# A nanobody on the helix and strand of a dehydratase

The starting design was a 116-residue nanobody against 4a-hydroxytetrahydrobiopterin dehydratase from Thiotrichaceae. Every structure here was a prediction, and every verdict on binding was computed from those structures, not measured. Numbering is sequential along each chain, not by an antibody scheme.

Target: MSAENLDQAWKVSKRPANISRSFQFETYDALRQFLDDLADVSEKAGYYPNLNFTRTQVNVSIESDADELGSREYQFAEQTDALLTQQAA

Starting nanobody: QVQLQESGGGLVQAGGSLRLSCAASGNTSGIKEMGWYRQAPGKEREFVAGILRGLKFSADSVKGRFTISRDNAKNTVYLQMNSLKPEDTAVYYCAAIISYRSEGYWGQGTQVTVSS

Folding the sequences together gives this model.
């Protein structure tokens, strides 16, 4: 996984090593389902992102403990994006 | 039935810190999430921070200043509030969610007052 393969909605920073994306939901129920699914992803990966949100928008921020972003962070971002396709009508 | 007992509120100077606690008792086996909301005079109740298993999340307004944590053995969550501002003055409510679609429980609230 590399930054070039990541959805363009993810914002990449190198100081600090961070990738983040905001997710918008039509309803609070959809936001809550996303959080529940993300909790499953986080538990299985052994990594928990920083989350900040208002009403129906959540910002997911993935930070590296190392000096640079690696495949772990990019893979987590991809797994997070995959949760969106589970919500398709 | 779940009972929530809040503690740790009070008066503090701006820039100071407080730690709120919320202990859950009763039939706690079904709790999925615990968290904190607050309501200032004349404002709507707003989300502050929550913890869903190991997933922690917070409102933008407290980003970097408030930290939620959980002691699973005690069914207790904590809200560490640092760098407090007068704008943080509110009644802080603990909430516990059994199912995100059906029901939750609220504490009675604890007053936090930040003086300038």
């Amino acid at each position: 996984m590399s930054a070039e393969n990541l959805d363009q909605a993810w914002k990449v920073s190198k100081r600090p090593a961070n990738i983040s994306r905001s997710f918008q939901f039509e309803t609070y129920d959809a936001l809550r389902q996303f959080l529940d699914d993300l909790a499953d992803v986080s538990e299985k990966a052994g990594y928990y992102p920083n989350l900040n949100f208002t009403r129906t928008q959540v910002n997911v921020s993935i930070e590296s403990d190392a000096d640079e972003l690696g495949s772990r962070e990019y893979q987590f971002a991809e797994q997070t994006d995959a949760l969106l396709t589970q919500q398709a009508a | 039935q779940v009972q929530l007992q809040e503690s740790g509120g009070g008066l503090v100077q701006a820039g100071g810190s407080l730690r709120l606690s919320c202990a859950a008792s009763g039939n706690t086996s079904g709790i999925k999430e615990m968290g904190w909301y607050r309501q200032a005079p004349g404002k709507e109740r707003e989300f502050v921070a929550g913890i869903l298993r190991g997933l922690k999340f917070s409102a933008d307004s407290v980003k970097g200043r408030f930290t939620i944590s959980r002691d699973n053995a005690k069914n207790t969550v904590y809200l560490q509030m640092n760098s407090l501002k007068p704008e943080d003055t509110a009644v802080y409510y603990c909430a516990a969610i059994i199912s995100y679609r059906s029901e939750g429980y609220w504490g009675q609230g604890t007053q936090v007052t930040v003086s300038s």

The nanobody sat across a helix and a neighbouring strand, mainly through CDR2. Its Leu52, Leu55 and Phe57 covered a largely hydrophobic surface that included target Leu35, Leu38, Ala39, Leu51 and Phe53, while its Ser58 paired with the strand backbone. On the helix, binder Arg53 formed salt bridges with Asp40 and Glu43, and binder Glu33 and Tyr100 met Arg32. From the framework, Phe47 and Lys63 rested on target Phe53 and Asn52, respectively.

Each round was compared with the reference, the best design up to that point, and mutations were carried forward only when they produced a new reference.

## The strand edge and the helix's arginine

The first mutant, S58P, was classed as reducing predicted affinity. Binder Ser58 had made backbone hydrogen bonds with target Leu51 and Phe53, and had also bonded to Asn52. Proline has neither an amide hydrogen nor a hydroxyl, and this background apparently could not make up for their loss: the variant could not be placed with confidence.

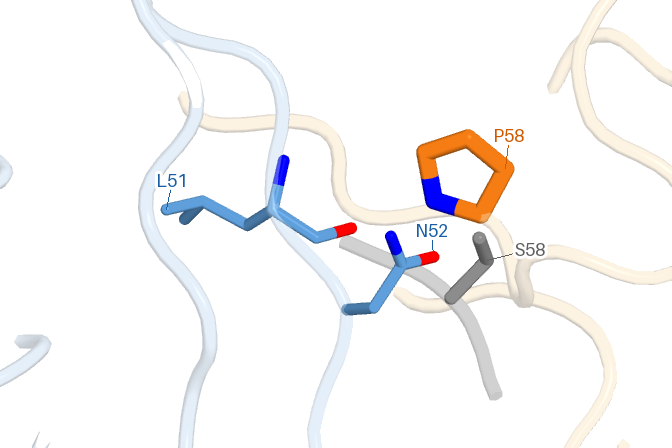
S58P beside target Leu51 and Asn52, with the old side chain gray, the new one orange and target residues blue. In every panel, a dashed line is a polar contact in that particular model; a bond that most other predictions lack is treated as absent in the text.

The next mutation was E33R, and the computed outcome was a decline in binding. The CDR1 glutamate had formed a salt bridge with target Arg32. Reversing its charge probably set like against like, and no dependable pose emerged.

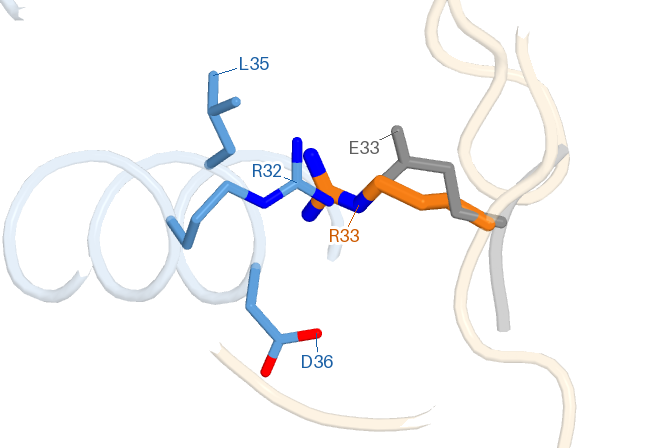
E33R laid onto the earlier design's pose, near target Arg32, Leu35 and Asp36.

E33D gave a binder predicted to be on par with the reference. Aspartate kept the salt bridge to target Arg32 despite being one methylene shorter, suggesting that charge mattered more than reach. Glutamate stayed.

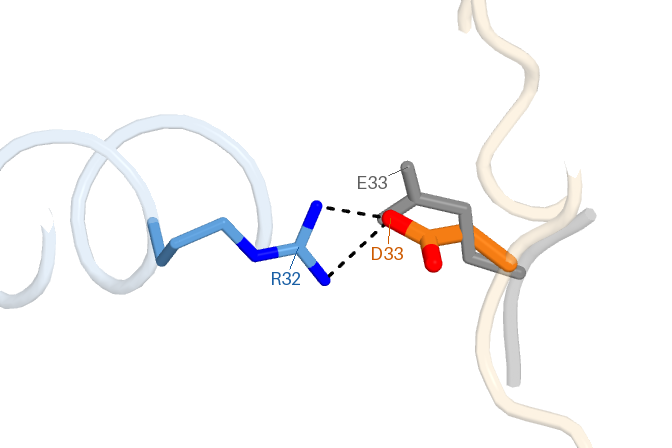
E33D beside target Arg32.

## CDR2 across the helix and strand

With E33S+L55F applied, predicted binding was reduced. Serine removed the charge facing target Arg32, while phenylalanine put a rigid ring where leucine had fitted among target Leu38, Ala39, Tyr48, Pro49 and Leu51. The pose became uncertain, and either mutation could have been responsible.

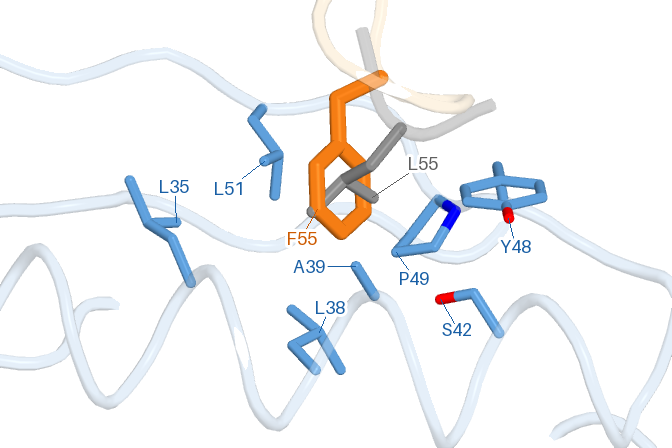
L55F among target Leu35, Leu38, Ala39, Tyr48, Pro49 and Leu51.

Once G54K+L55I was in the sequence, modelled affinity was lower. Binder Gly54 had only grazed target Tyr48, but glycine permits backbone angles that lysine adopts less readily. Isoleucine, meanwhile, moved the branch of binder Leu55 closer to the backbone. With no reliable pose, a strained loop could not be distinguished from poorer packing.

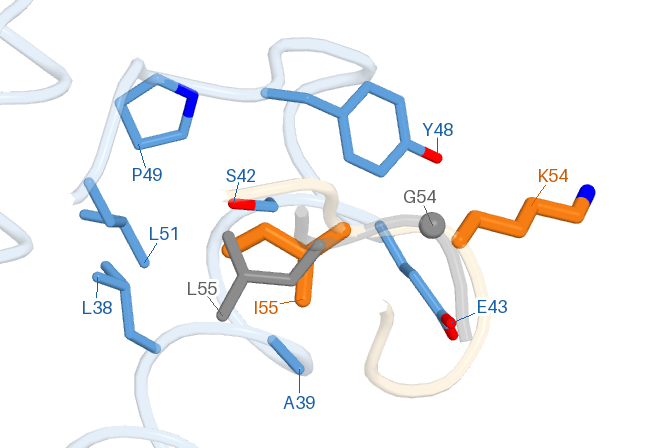
G54K+L55I near target Leu38, Ala39, Glu43, Tyr48, Pro49 and Leu51.

The double mutant R53K+A59Y was classed as enhancing predicted affinity. Binder Lys53 kept the arginine's contacts with target Ala39 and Asp40, but lost the salt bridge to Glu43 and the hydrogen bond to the Asp36 backbone. Binder Ala59 had scarcely reached the strand, whereas tyrosine lay against target Phe53 and Thr54. That added surface was a plausible source of the gain, though this round did not separate the mutations. The pair became the reference.

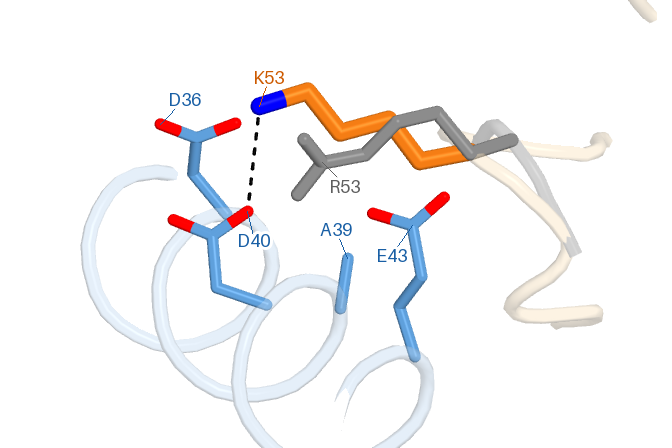
R53K beside target Asp36, Ala39, Asp40 and Glu43.

F57I came next, and the computed outcome was a large improvement. The phenylalanine had touched target Leu51 and Phe53, and isoleucine kept only Phe53, but its neighbours shifted. Binder Lys53 gained a salt bridge with Asp36, binder Tyr59 bonded to the Arg55 backbone, and binder Asp60 reached Thr54. Binder Ser58 gave up its backbone pairing with Leu51 and its bond to Asn52. The smaller hydrophobic side chain seemed to let CDR2 settle differently, and this design took over as the reference.

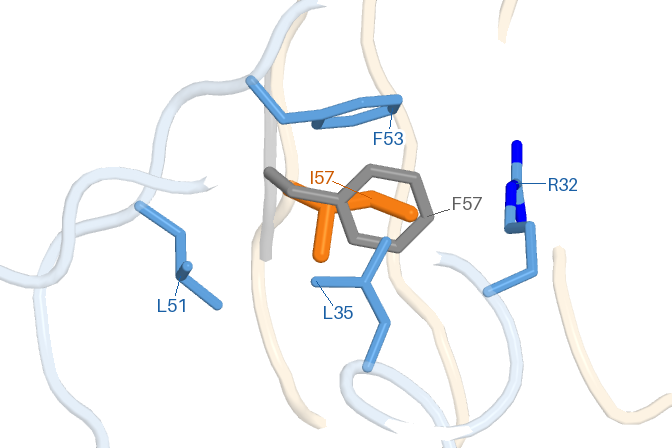
F57I among target Arg32, Leu35, Leu51 and Phe53.

L55I+I57V yielded what was predicted to be a far poorer binder. It reshaped the leucine lying between the target's helix and its Tyr48–Pro49 loop, and trimmed a carbon from the residue touching target Phe53. Either could have loosened the hydrophobic centre, and the complex no longer had a trustworthy pose.

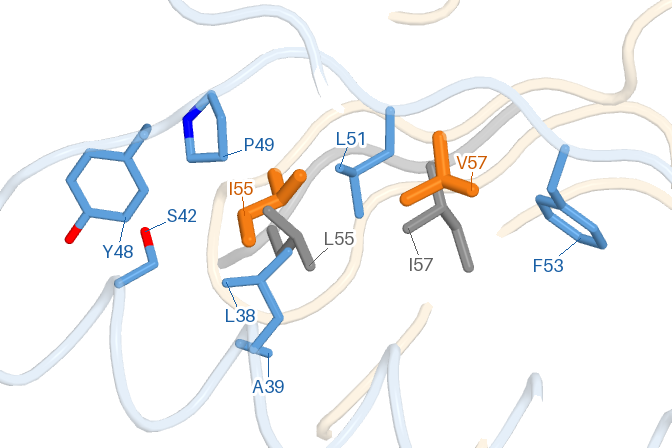
L55I+I57V against target Leu38, Ala39, Tyr48, Pro49, Leu51 and Phe53.

With Y59M applied, modelled binding weakened. Methionine still lay on target Phe53 and Thr54, but the tyrosine's hydrogen bond to the Arg55 backbone was gone. A flexible chain was probably an incomplete substitute for a broad ring bearing a polar group.

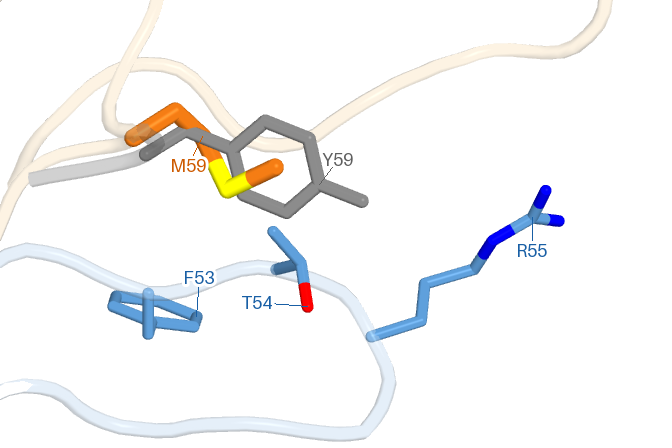
Y59M beside target Phe53, Thr54 and Arg55.

Once L52F+K53M was introduced, predicted affinity was much lower, and the placement was unreliable. Binder Leu52 had rested on target Leu35, where a ring might have been too bulky. Methionine resembles lysine in length but could not replace its salt bridges to target Asp36 and Asp40. The two effects were not separable.

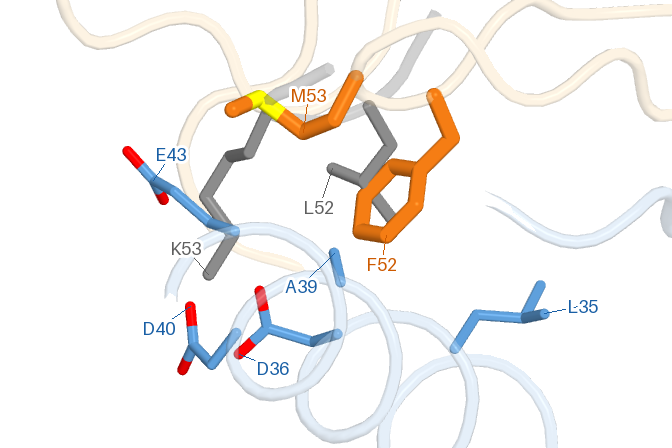
L52F+K53M beside target Leu35, Asp36, Ala39, Asp40 and Glu43.

## The margins of the interface

The CDR3 mutant I98L was classed as neutral for predicted affinity. Neither side chain made a steady contact with the target. Elsewhere, binder Lys32 gained a salt bridge with target Asp36 while binder Arg101 lost one with target Asp29, changes that may have offset each other. The reference stood.

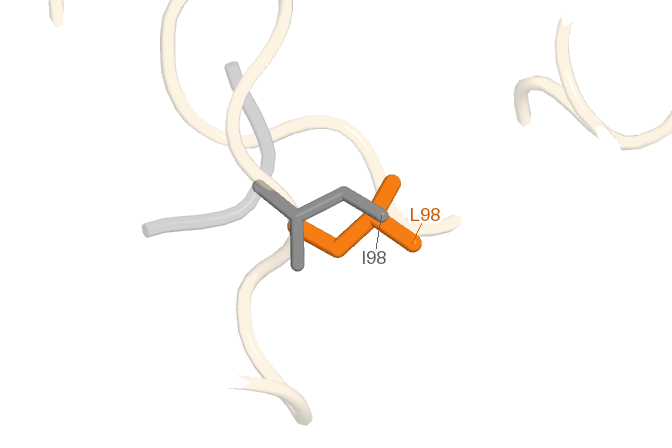
I98L, with no target residue close enough to be drawn.

The binder then received K56D, and the computed outcome was a steep decline. Lys56 had only brushed target Leu51, so direct contacts did not explain why the pose became uncertain. Negative charge may have been unwelcome near an acidic helix, or aspartate may have disturbed CDR2 itself.

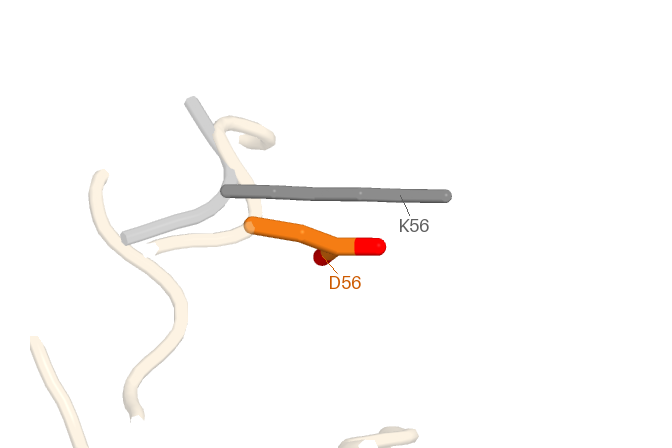
K56D, with no target residue near enough to appear.

## Around the target's Phe53

I57T produced a binder expected to be far poorer than the reference. Threonine still touched target Phe53 and added Leu51, and binder Ser58 regained its backbone pairing with Leu51. However, binder Tyr59 lost its bond to the Arg55 backbone and binder Asp60 left Thr54. Threonine branches like isoleucine, so its smaller size and its hydroxyl in a greasy site were the likelier problems.

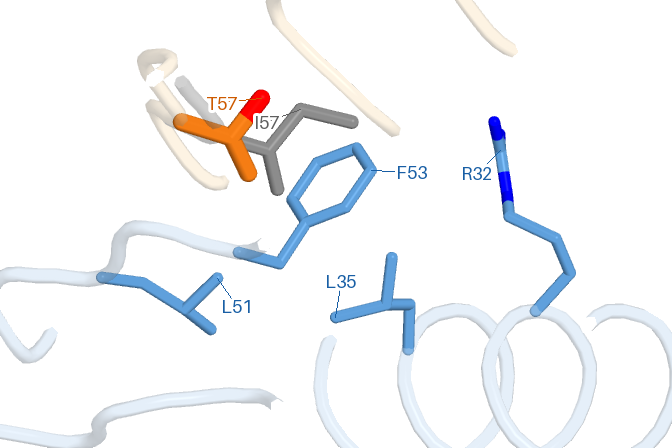
I57T among target Arg32, Leu35, Leu51 and Phe53.

With I57Y applied, predicted binding was greatly reduced. The ring reached target Leu35 and Leu51 as well as Phe53, and binder Ser58 recovered its bonds to Leu51 and Asn52. Yet binder Lys53 lost its salt bridge to Asp36, and binder Tyr59 its bond to the Arg55 backbone. This largely reversed the shift seen with F57I, suggesting that a ring here held CDR2 in a less favourable position despite touching more of the target.

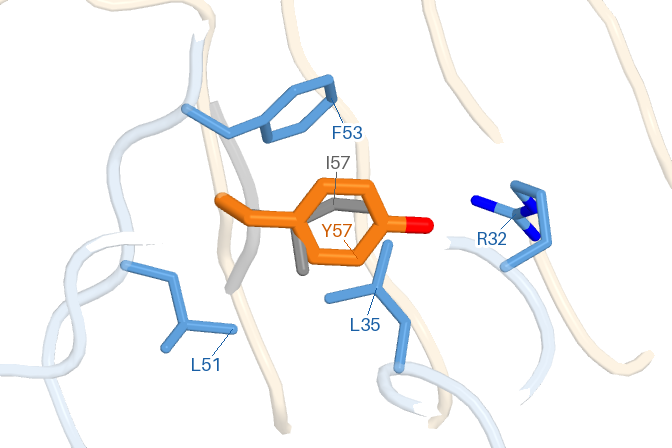
I57Y among target Arg32, Leu35, Leu51 and Phe53.

Once L52V+I57P was in place, computed affinity was far lower. Valine shortened the side chain resting on target Leu35, while proline replaced the isoleucine on target Phe53 and constrained the backbone. No convincing pose remained to show which mattered more.

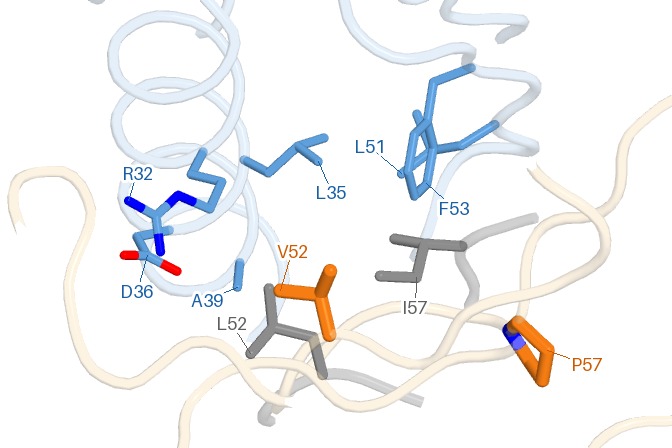
L52V+I57P near target Leu35, Asp36, Ala39, Leu51 and Phe53.

The reversion Y59A was classed as strongly reducing predicted affinity, and it left the pose in doubt. A methyl group could neither cover target Phe53 and Thr54 as the ring had nor reach the Arg55 backbone. As a single mutation, it showed that this reference depended on its Tyr59 in the models, and it supported the idea that the tyrosine had contributed to the earlier double mutant's gain.

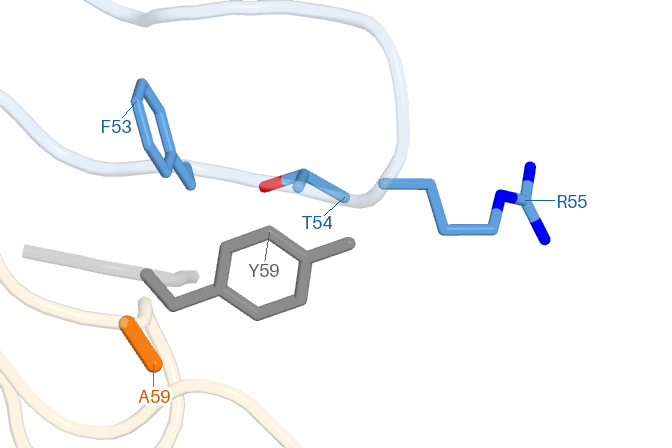
Y59A beside target Phe53, Thr54 and Arg55.

## The strand edge and CDR3

The binder next took S58P+I97K, and the computed outcome was a large improvement. Proline gave up the serine's hydrogen bond to the target Leu51 backbone, but packed against Leu51 and Asn52 and kept the backbone bond with Phe53. Binder position 97 had no steady target contact before or after.

S58P alone had lowered predicted affinity in the starting design. By now, however, Ser58 had already lost some of its original bonds, so proline may have cost less while stiffening a useful conformation. An indirect contribution from Lys97 was also possible, and neither mutation could be given the credit. Both entered the new reference.

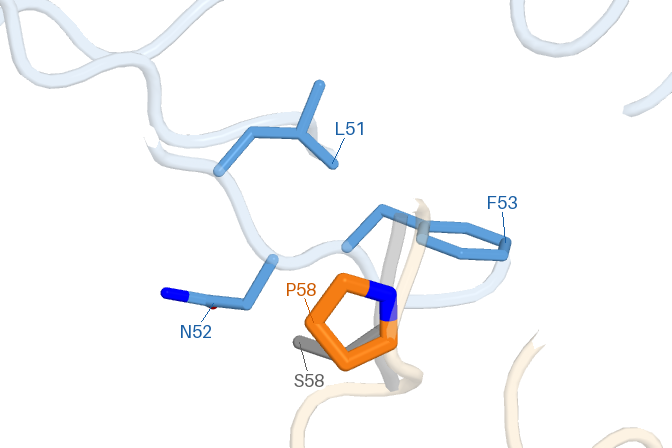
S58P beside target Leu51, Asn52 and Phe53.

Y59W+Y100F gave a binder predicted to be about level with the reference. Tryptophan covered target Phe53, Thr54 and Arg55 without the tyrosine's backbone hydrogen bond. Phenylalanine kept the packing on target Tyr28, Asp29 and Arg32 but lost the hydrogen bond to Asp29. Aromatic surface appeared sufficient for this pair, although opposing effects could have cancelled. Both tyrosines were retained.

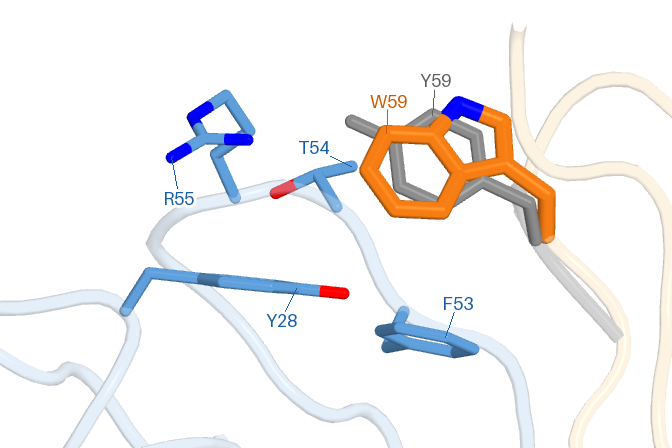
Y59W near target Tyr28, Phe53, Thr54 and Arg55.

## What the target favours in a binder

The best design carried R53K+F57I+S58P+A59Y+I97K. Its modelled interface was confident, and its predicted binding was far better than that of the start.

Final nanobody: QVQLQESGGGLVQAGGSLRLSCAASGNTSGIKEMGWYRQAPGKEREFVAGILKGLKIPYDSVKGRFTISRDNAKNTVYLQMNSLKPEDTAVYYCAAKISYRSEGYWGQGTQVTVSS

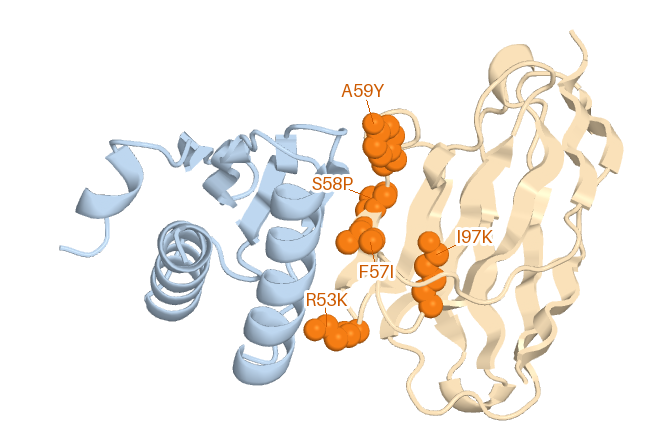
The whole final complex, with the target pale blue, the binder pale orange and side chains that differ from the start as orange spheres.

The predictions favoured an aliphatic centre on the binder: Leu52 on target Leu35, Leu55 between the helix and the Tyr48–Pro49 loop, and Ile57, which in the final model touched target Leu35, Leu51 and Phe53. At position 57, isoleucine outperformed both aromatic residues and threonine. Every variant altering either leucine fared worse, though always with a second mutation present.

Along the helix, the models favoured complementary charges, with Glu or Asp at binder position 33 facing Arg32 and a basic residue at 53 facing Asp36 and Asp40. An aromatic ring at binder position 100 covered target Tyr28, Asp29 and Arg32.

Along the strand, they favoured backbone pairing with target Phe53, supplied finally by binder Pro58 and Asp60, and a large aromatic at binder position 59. Tyrosine served there, as did tryptophan alongside Y100F. Proline at 58 was favoured only in the later background, together with Lys97.

The predictions argued against a positive charge at binder position 33, aspartate at 56, a ring or small polar residue at 57, and a small or flexible side chain at 59.